# Substitutions in a minibinder against a molybdopterin synthase sulfur carrier subunit

## The starting design

The starting design was a 91-residue helical minibinder directed at the molybdopterin synthase sulfur carrier subunit from Acidobacteriota. No experimental measurements were used; all structures and binding effects were computational predictions.

Target sequence: MPASTAKENIEIDLLFFGATADISGVRRVKRRVSPEIKVSKMLEQVLGEYPKLSTLKLLVSLNREYSTGHEIIHDNDELAIFTAVSGG

Starting binder sequence: SPREEELLRLLRRVERLVEEIVERGLPEASDYQEYAYIIRDMARKVLKMPDEEEREKQIKTLIAVLSDFIEELKRVLRREEEREGEEEEEE

A model of the two together, with the target as the first chain:
């Protein structure tokens, strides 16, 4: 039933590299998240899970494209979380 | 712009380092290729941004990300050189 499928959590890949991977302890992990979640909201959840990431300036890509945070995440999407080397 | 030129130079350097890692068949080579590809694609989008001020800010961020990645790639290659040296001494 489409309504049941539309309310079901989606599964995405989270990718971490460099310092963000050091903090998270993983390079790639699958996550189940709410459907129609925005990238900015997903990033908030990631920061809640790995609080030390908040000490870094983060850059986020969705499906290998720069993200402004406003995009809607879909099932099987790939979200990559990078950092510039912290200058402060 | 000078930052745009530096970004492109660093992307080429990353490509060269990743290519060496792939040619040597080192562990996780495909992960490094994926990371390099992601950053390259992001850079292409940033370079097309119409707002010059925002574009320059994002270029600066990508330069820093690439610099960090280059240092990691160099560490991977140094570790492999040390391993190869040890194997030669045993033979």
């Amino acid at each position: 039933m489409p309504a049941s499928t539309a309310k079901e959590n989606i599964e995405i890949d989270l990718l971490f590299f460099g310092a963000t991977a050091d903090i998270s302890g993983v390079r790639r992990v699958k996550r189940r998240v709410s459907p129609e979640i925005k990238v900015s909201k997903m990033l908030e959840q990631v920061l809640g899970e790995y609080p030390k990431l908040s000490t870094l300036k983060l850059l986020v890509s969705l499906n290998r494209e720069y993200s402004t945070g406003h995009e809607i995440i879909h099932d099987n999407d790939e979200l990559a979380i990078f950092t510039a080397v912290s200058g402060g | 712009s000078p930052r745009e030129e530096e970004l492109l130079r660093l992307l080429r350097r990353v490509e060269r380092l990743v290519e060496e890692i792939v040619e040597r068949g080192l562990p996780e080579a495909s992960d490094y290729q994926e990371y390099a590809y992601i950053i390259r694609d992001m850079a292409r989008k940033v370079l097309k941004m119409p707002d010059e001020e925002e574009r320059e800010k994002q270029i600066k961020t990508l330069i820093a990300v690439l610099s960090d990645f280059i240092e990691e790639l160099k560490r991977v290659l140094r570790r492999e050189e040390e391993r190869e040296g040890e194997e030669e001494e045993e033979e």

The binder's second and third helices lay against the target's strands and adjoining loops. Binder residues Tyr35, Ile38, Ile39, Met42 and Val65 gathered around target Phe82, with Tyr35 also reaching Phe17. Toward the edges, binder Glu28 and Glu72 formed salt bridges with target Arg27, and binder Glu34 formed one with target Arg28.

At each step, a substitution was made in the best design so far, called the incumbent, and compared with it.

## Step 1: Glu34Arg

With Glu34Arg, the binder's predicted hold on the target was essentially unchanged. In helix 2, Glu34 had paired with target Arg28 while sitting near the like-charged Glu78. Arginine reversed this arrangement, pairing with Glu78 and resting against Leu15, but approaching the positive Arg28 and Arg64. Either charge thus met both attraction and repulsion, which may explain the tie. Glu34 was retained.

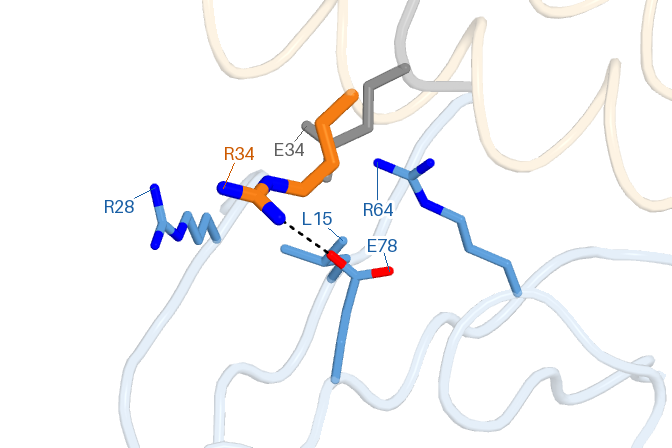
Binder Glu34Arg near target Leu15, Arg28, Arg64 and Glu78, with the old side chain gray, the new one orange and target residues blue. The close-ups each come from a single predicted structure, whose polar contacts are dashed; a bond that most other predictions lack is treated as absent in the text.

## Step 2: Met42Arg

Met42Arg was predicted to reduce binding. Met42, in helix 2, had nestled among target Leu59, Ser61, Glu65, Tyr66 and Phe82. The variant could not be placed on the target with confidence, so its contacts were unknown. A charged group was probably hard to accommodate in a site suited to a flexible, nonpolar side chain. The substitution was discarded.

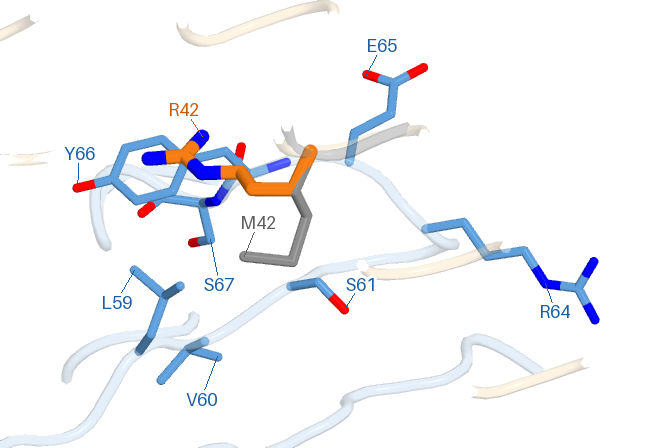
Met42Arg, with the variant laid onto the earlier design's pose, beside target Leu59, Ser61, Arg64, Glu65 and Tyr66.

## Step 3: Ala64Phe

The modelled interface after Ala64Phe was plausibly as stable as before. Ala64, in helix 3, had sat snugly against target Ala84, whereas the phenylalanine only grazed that loop residue. The larger side chain apparently found little additional surface to cover, and alanine stayed.

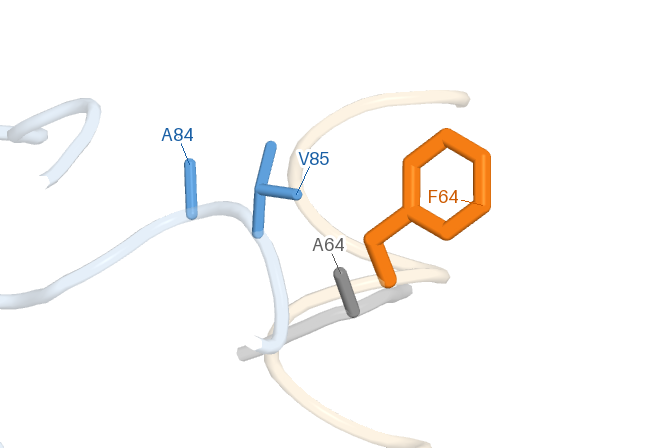
Ala64Phe beside target Ala84 and Val85.

## Step 4: Val65Leu

Against the incumbent, the computed outcome of Val65Leu was flat for binding. Val65, in helix 3, had contacted target Phe82 and Ala84. Leucine kept Phe82 and exchanged Ala84 for Leu59 and Thr83. This largely nonpolar patch seemed to accept either aliphatic side chain, and the incumbent stood.

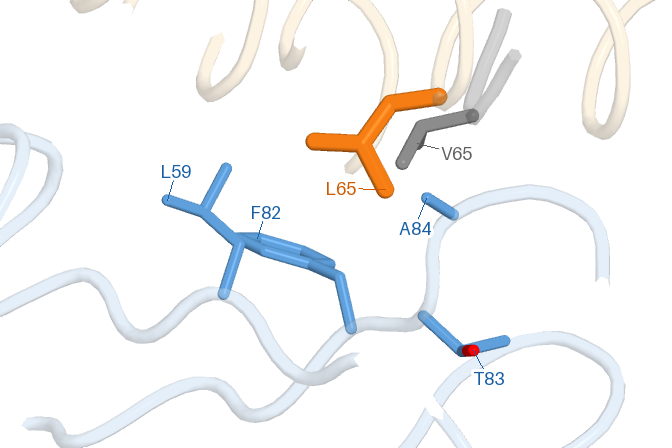
Val65Leu with target Leu59, Phe82, Thr83 and Ala84.

## Step 5: Glu34Tyr

The binder bearing Glu34Tyr was predicted to engage the target about as tightly as the incumbent did. Tyrosine gave up the salt bridge to target Arg28, but lay against Leu15, Phe17 and Arg64 and replaced the repulsion from Glu78 with a hydrogen bond. Gains and losses presumably offset each other, leaving negative, positive and aromatic residues comparable here. Glu34 again remained.

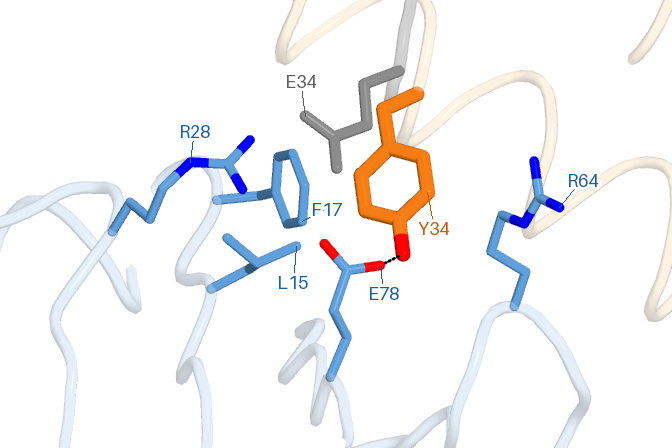
Glu34Tyr among target Leu15, Phe17, Arg28, Arg64 and Glu78.

## Step 6: Glu72Gln

Glu72Gln rendered the binder neither more nor less potent in its predicted binding. The neutral amide, in helix 3, lost glutamate's salt bridge to target Arg27 and settled against Gly18. That bridge may have contributed little, as is common for ion pairs exposed to water. The substitution was not adopted.

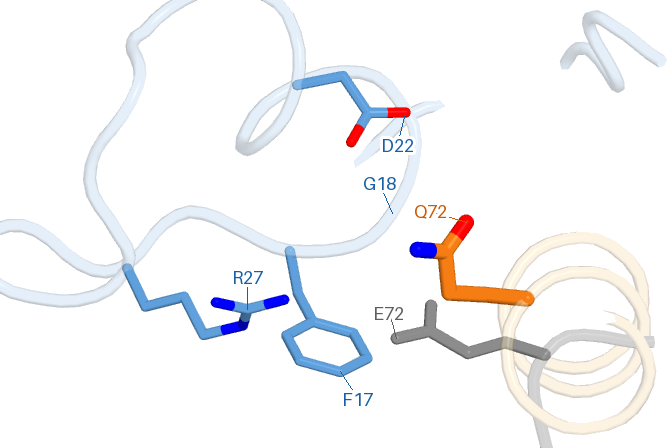
Glu72Gln near target Phe17, Gly18, Asp22 and Arg27.

## Step 7: Glu54Gln

With Glu54Gln, the modelled hold on the target stayed about the same. Neither residue at this helix 3 position made lasting contact with the target, consistent with the charge mattering little. Elsewhere, binder Ile38 lost touch with target Phe82 at no evident cost. The incumbent was kept.

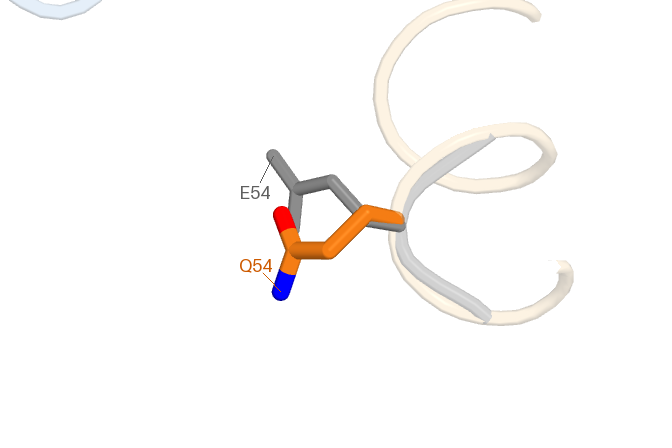
Glu54Gln, with the old binder laid onto the new pose and no target residue close enough to be drawn.

## Step 8: Tyr35Glu

The prediction for Tyr35Glu was a large enhancement of binding. Tyr35, in helix 2, had lain against target Phe17 and Phe82. Glutamate kept only the Phe17 contact, while binder Asp31 came to rest against target Arg27.

These contacts did not readily explain so large a gain. The bulky ring may have hindered the seating of the helix, or another negative charge may have suited the neighborhood of Arg27. The variant became the incumbent.

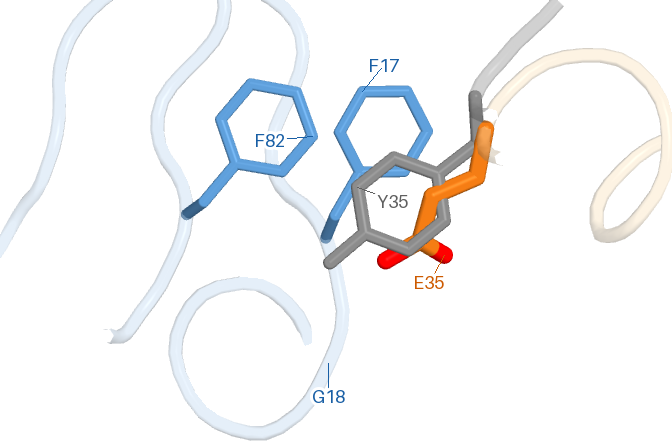
Tyr35Glu with target Phe17, Gly18 and Phe82.

## Step 9: Lys57Phe

In the model, the interface after Lys57Phe was plausibly less stable. Neither side chain at this helix 3 position touched the target consistently, so the contacts offered no explanation. Exposing a nonpolar ring in place of a soluble, helix-friendly lysine might have affected the binder itself. Lys57 was retained.

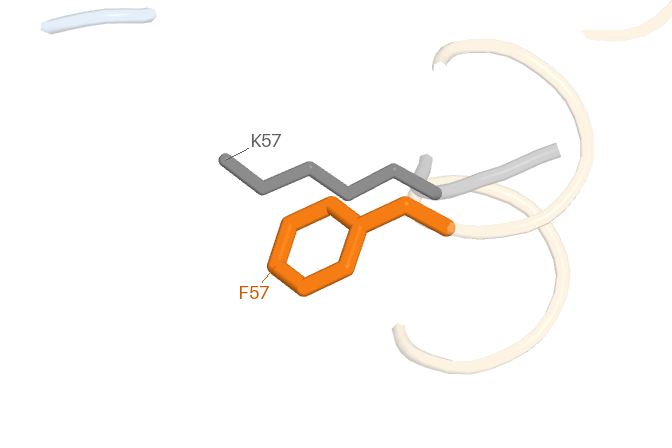
Lys57Phe, with no target residue close enough to be drawn.

## Step 10: Glu72His

Computed against the incumbent, Glu72His was positive for binding. In the design carrying Glu35, Glu72 merely brushed target Gly18, and histidine had no persistent contact of its own. Further along helix 3, however, binder Thr61 gained a hydrogen bond to target Tyr66, and binder Leu62 met the same ring.

The benefit may therefore have come indirectly, through the seating of the helix. Loss of charge alone was a doubtful explanation, since glutamine had made no difference, albeit in the earlier design. His72 was carried forward with Glu35.

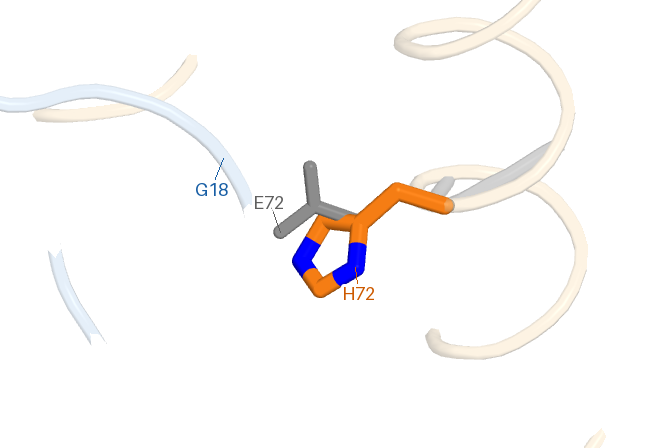
Glu72His beside target Gly18.

## Step 11: Tyr37Glu

The binder bearing Tyr37Glu was predicted to engage the target more tightly than the incumbent did. Both residues at this helix 2 position only skimmed target Arg64, but the surrounding contacts shifted. Binder Tyr32 gained packing and a hydrogen bond with target Arg27, and binder Ile38 reached target Glu78. Meanwhile, binder Glu35 and Ile38 lost contacts that they had in the incumbent with target Phe82, and binder Met42 left target Leu59.

A negative charge near Arg64 may have helped, as may the repositioning of the helix. Glu37 joined Glu35 and His72 in the new incumbent.

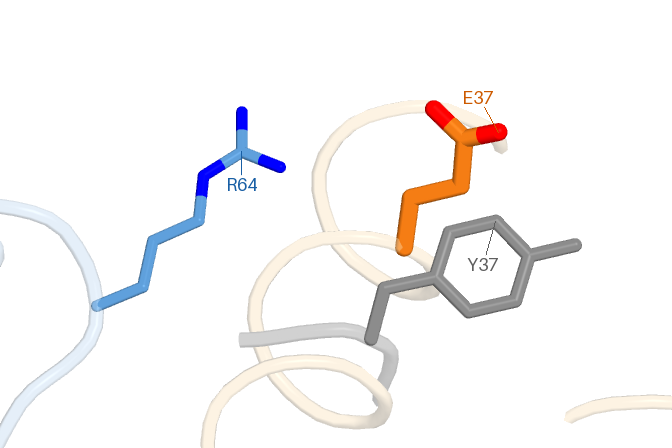
Tyr37Glu beside target Arg64.

## Step 12: Lys45Arg

Lys45Arg left the binder's predicted potency for the target about level. Lys45, in helix 2, had donated a hydrogen bond to the backbone of target Asn63 and leaned on Glu65. Arginine stayed against Glu65 and formed a salt bridge with it, but lost the backbone bond. The two positive residues appeared to offer equivalent arrangements, and lysine was kept.

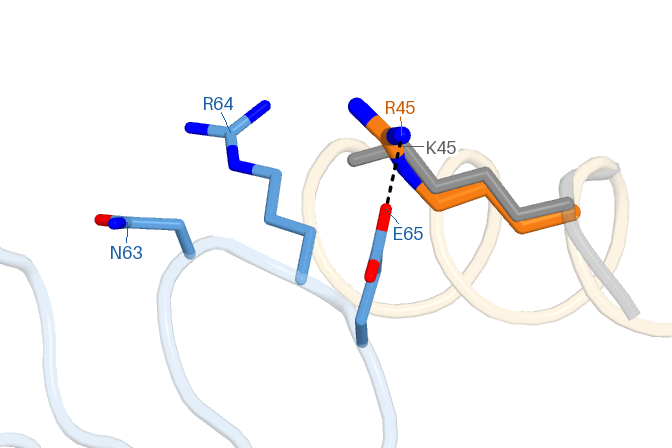
Lys45Arg with target Asn63, Arg64 and Glu65.

## Step 13: Lys45Glu

With Lys45Glu, the predicted hold on the target loosened greatly. Glutamate could not donate the hydrogen bond to target Asn63, and it placed a negative charge against Glu65. Binder Ile38, Ile39 and Met42 also lost their respective contacts with target Glu78, Phe17 and Arg64, although binder Glu37 gained a salt bridge to Arg64.

Since arginine had given up the same hydrogen bond without penalty, the charge reversal was the likelier cause. The variant was rejected.

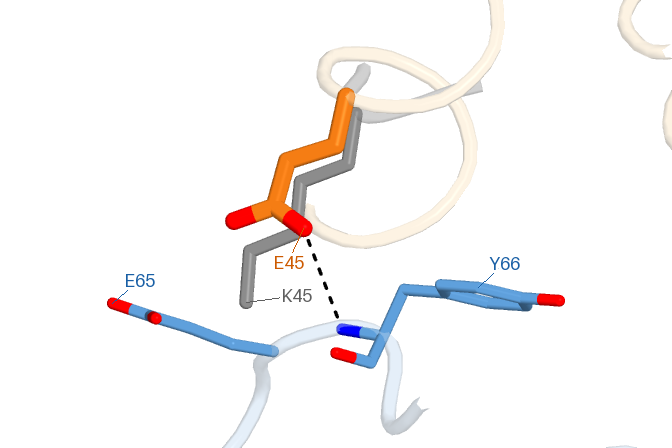
Lys45Glu, with the old binder laid onto the new pose, near target Glu65 and Tyr66.

## Step 14: Arg75Ile

Arg75Ile was expected to reduce binding. Arg75, in helix 3, had formed a salt bridge with Asp22 on a target helix, whereas the short, nonpolar isoleucine made no sustained contact. Binder Tyr32 also disengaged from target Arg27, and binder Ile38 moved from target Glu78 to Phe82.

New contacts from binder Glu37 to target Arg64 and from binder Met42 to target Leu59 did not compensate. The Asp22 bridge probably helped anchor this edge of the interface, and Arg75 stayed.

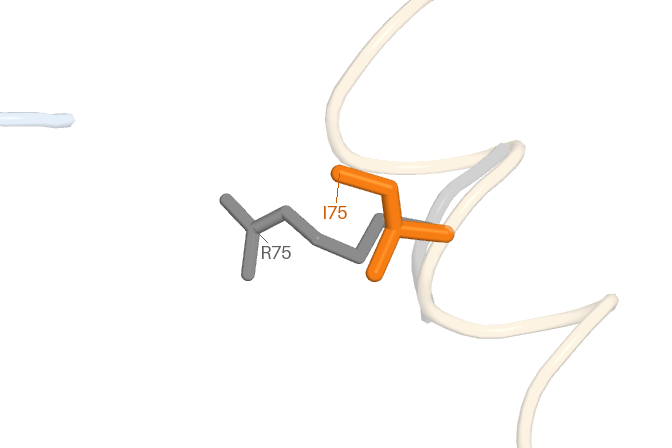
Arg75Ile, with the old binder laid onto the new pose and no target residue close enough to be drawn.

## Step 15: Ile38Leu

The computed interface after Ile38Leu was plausibly far less stable. Ile38, in helix 2, had fitted among target Phe17, Arg64 and Glu78. Leucine kept Phe17 and Arg64 but touched Phe82 instead of Glu78. Binder Met42 regained target Leu59, while the Glu35 salt bridge to target Arg27, the Ile39 contact with target Phe17 and the Lys45 hydrogen bond to target Asn63 all disappeared.

Because the two residues are isomers, shape was the probable cause: branching one carbon further from the backbone may have displaced the helix. Isoleucine was retained.

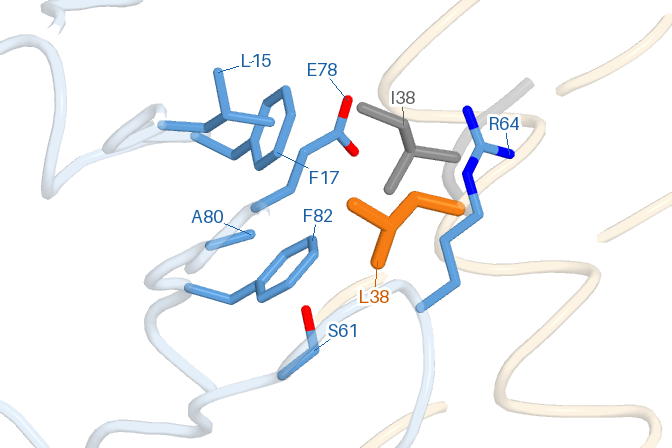
Ile38Leu among target Leu15, Phe17, Ser61, Arg64, Glu78, Ala80 and Phe82.

## Step 16: Ala64Tyr

Relative to the incumbent, the computed outcome of Ala64Tyr was strongly negative for binding. Alanine had sat against target Ala84, whereas tyrosine reached along the loop to Val85 and Ser86. Binder Asp31 and Met42 picked up target Arg27 and Leu59, respectively, but Ile38 lost target Glu78, Ile39 lost target Phe17, and Lys45 lost its bond to target Asn63.

Bulk alone could not account for this, because phenylalanine had been tolerated in the starting design. The added hydroxyl, or a pose altered by the intervening substitutions, may have made the difference. Ala64 was kept.

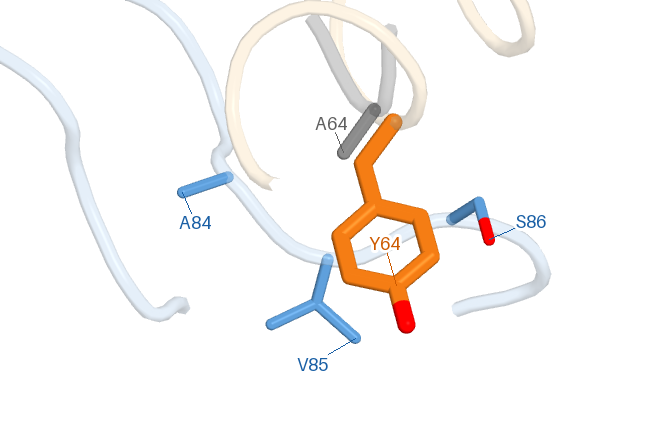
Ala64Tyr beside target Ala84, Val85 and Ser86.

## The final design

The best design overall carried Tyr35Glu/Tyr37Glu/Glu72His. It was predicted to bind far better than the starting design, and its interface was modelled with confidence.

Final binder sequence: SPREEELLRLLRRVERLVEEIVERGLPEASDYQEEAEIIRDMARKVLKMPDEEEREKQIKTLIAVLSDFIEHLKRVLRREEEREGEEEEEE

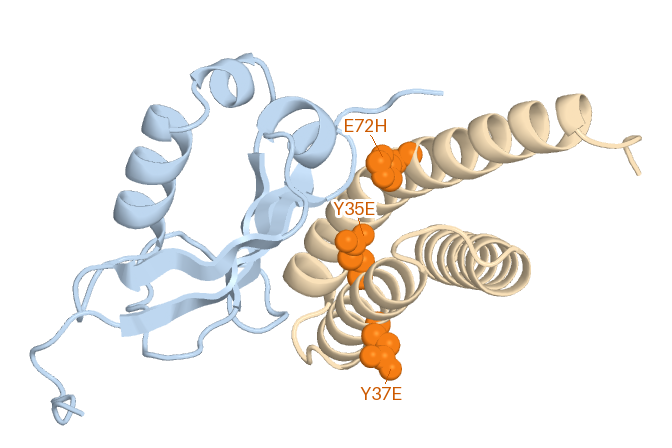
The whole final complex, with the target pale blue, the binder pale orange and the side chains that differ from the start as orange spheres.

## What the predictions favored for this target

The predictions favored a nonpolar core of binder Ile38, Ile39, Met42, Val65 and Phe69 over target Phe17 and Phe82. Position 38 preferred isoleucine to leucine, and position 42 preferred methionine to arginine, while position 65 accepted valine or leucine. Positions 39 and 69 were not varied.

Around that core, the favored charges complemented the target's. Binder position 45 called for lysine or arginine facing target Glu65, and Arg75 paired with target Asp22. Glutamate outperformed tyrosine at position 35, where it ultimately bridged to target Arg27, and at position 37, near target Arg64. Histidine was preferred at position 72, finally resting on target Gly18. Positions 34 and 54 tolerated the substitutions tried.

The predictions argued against a negative charge at position 45, nonpolar replacements for Lys57 or Arg75, and aromatic rings at position 64, which at best matched alanine. Across the interface, well-fitting shapes and matching charges were favored over added bulk.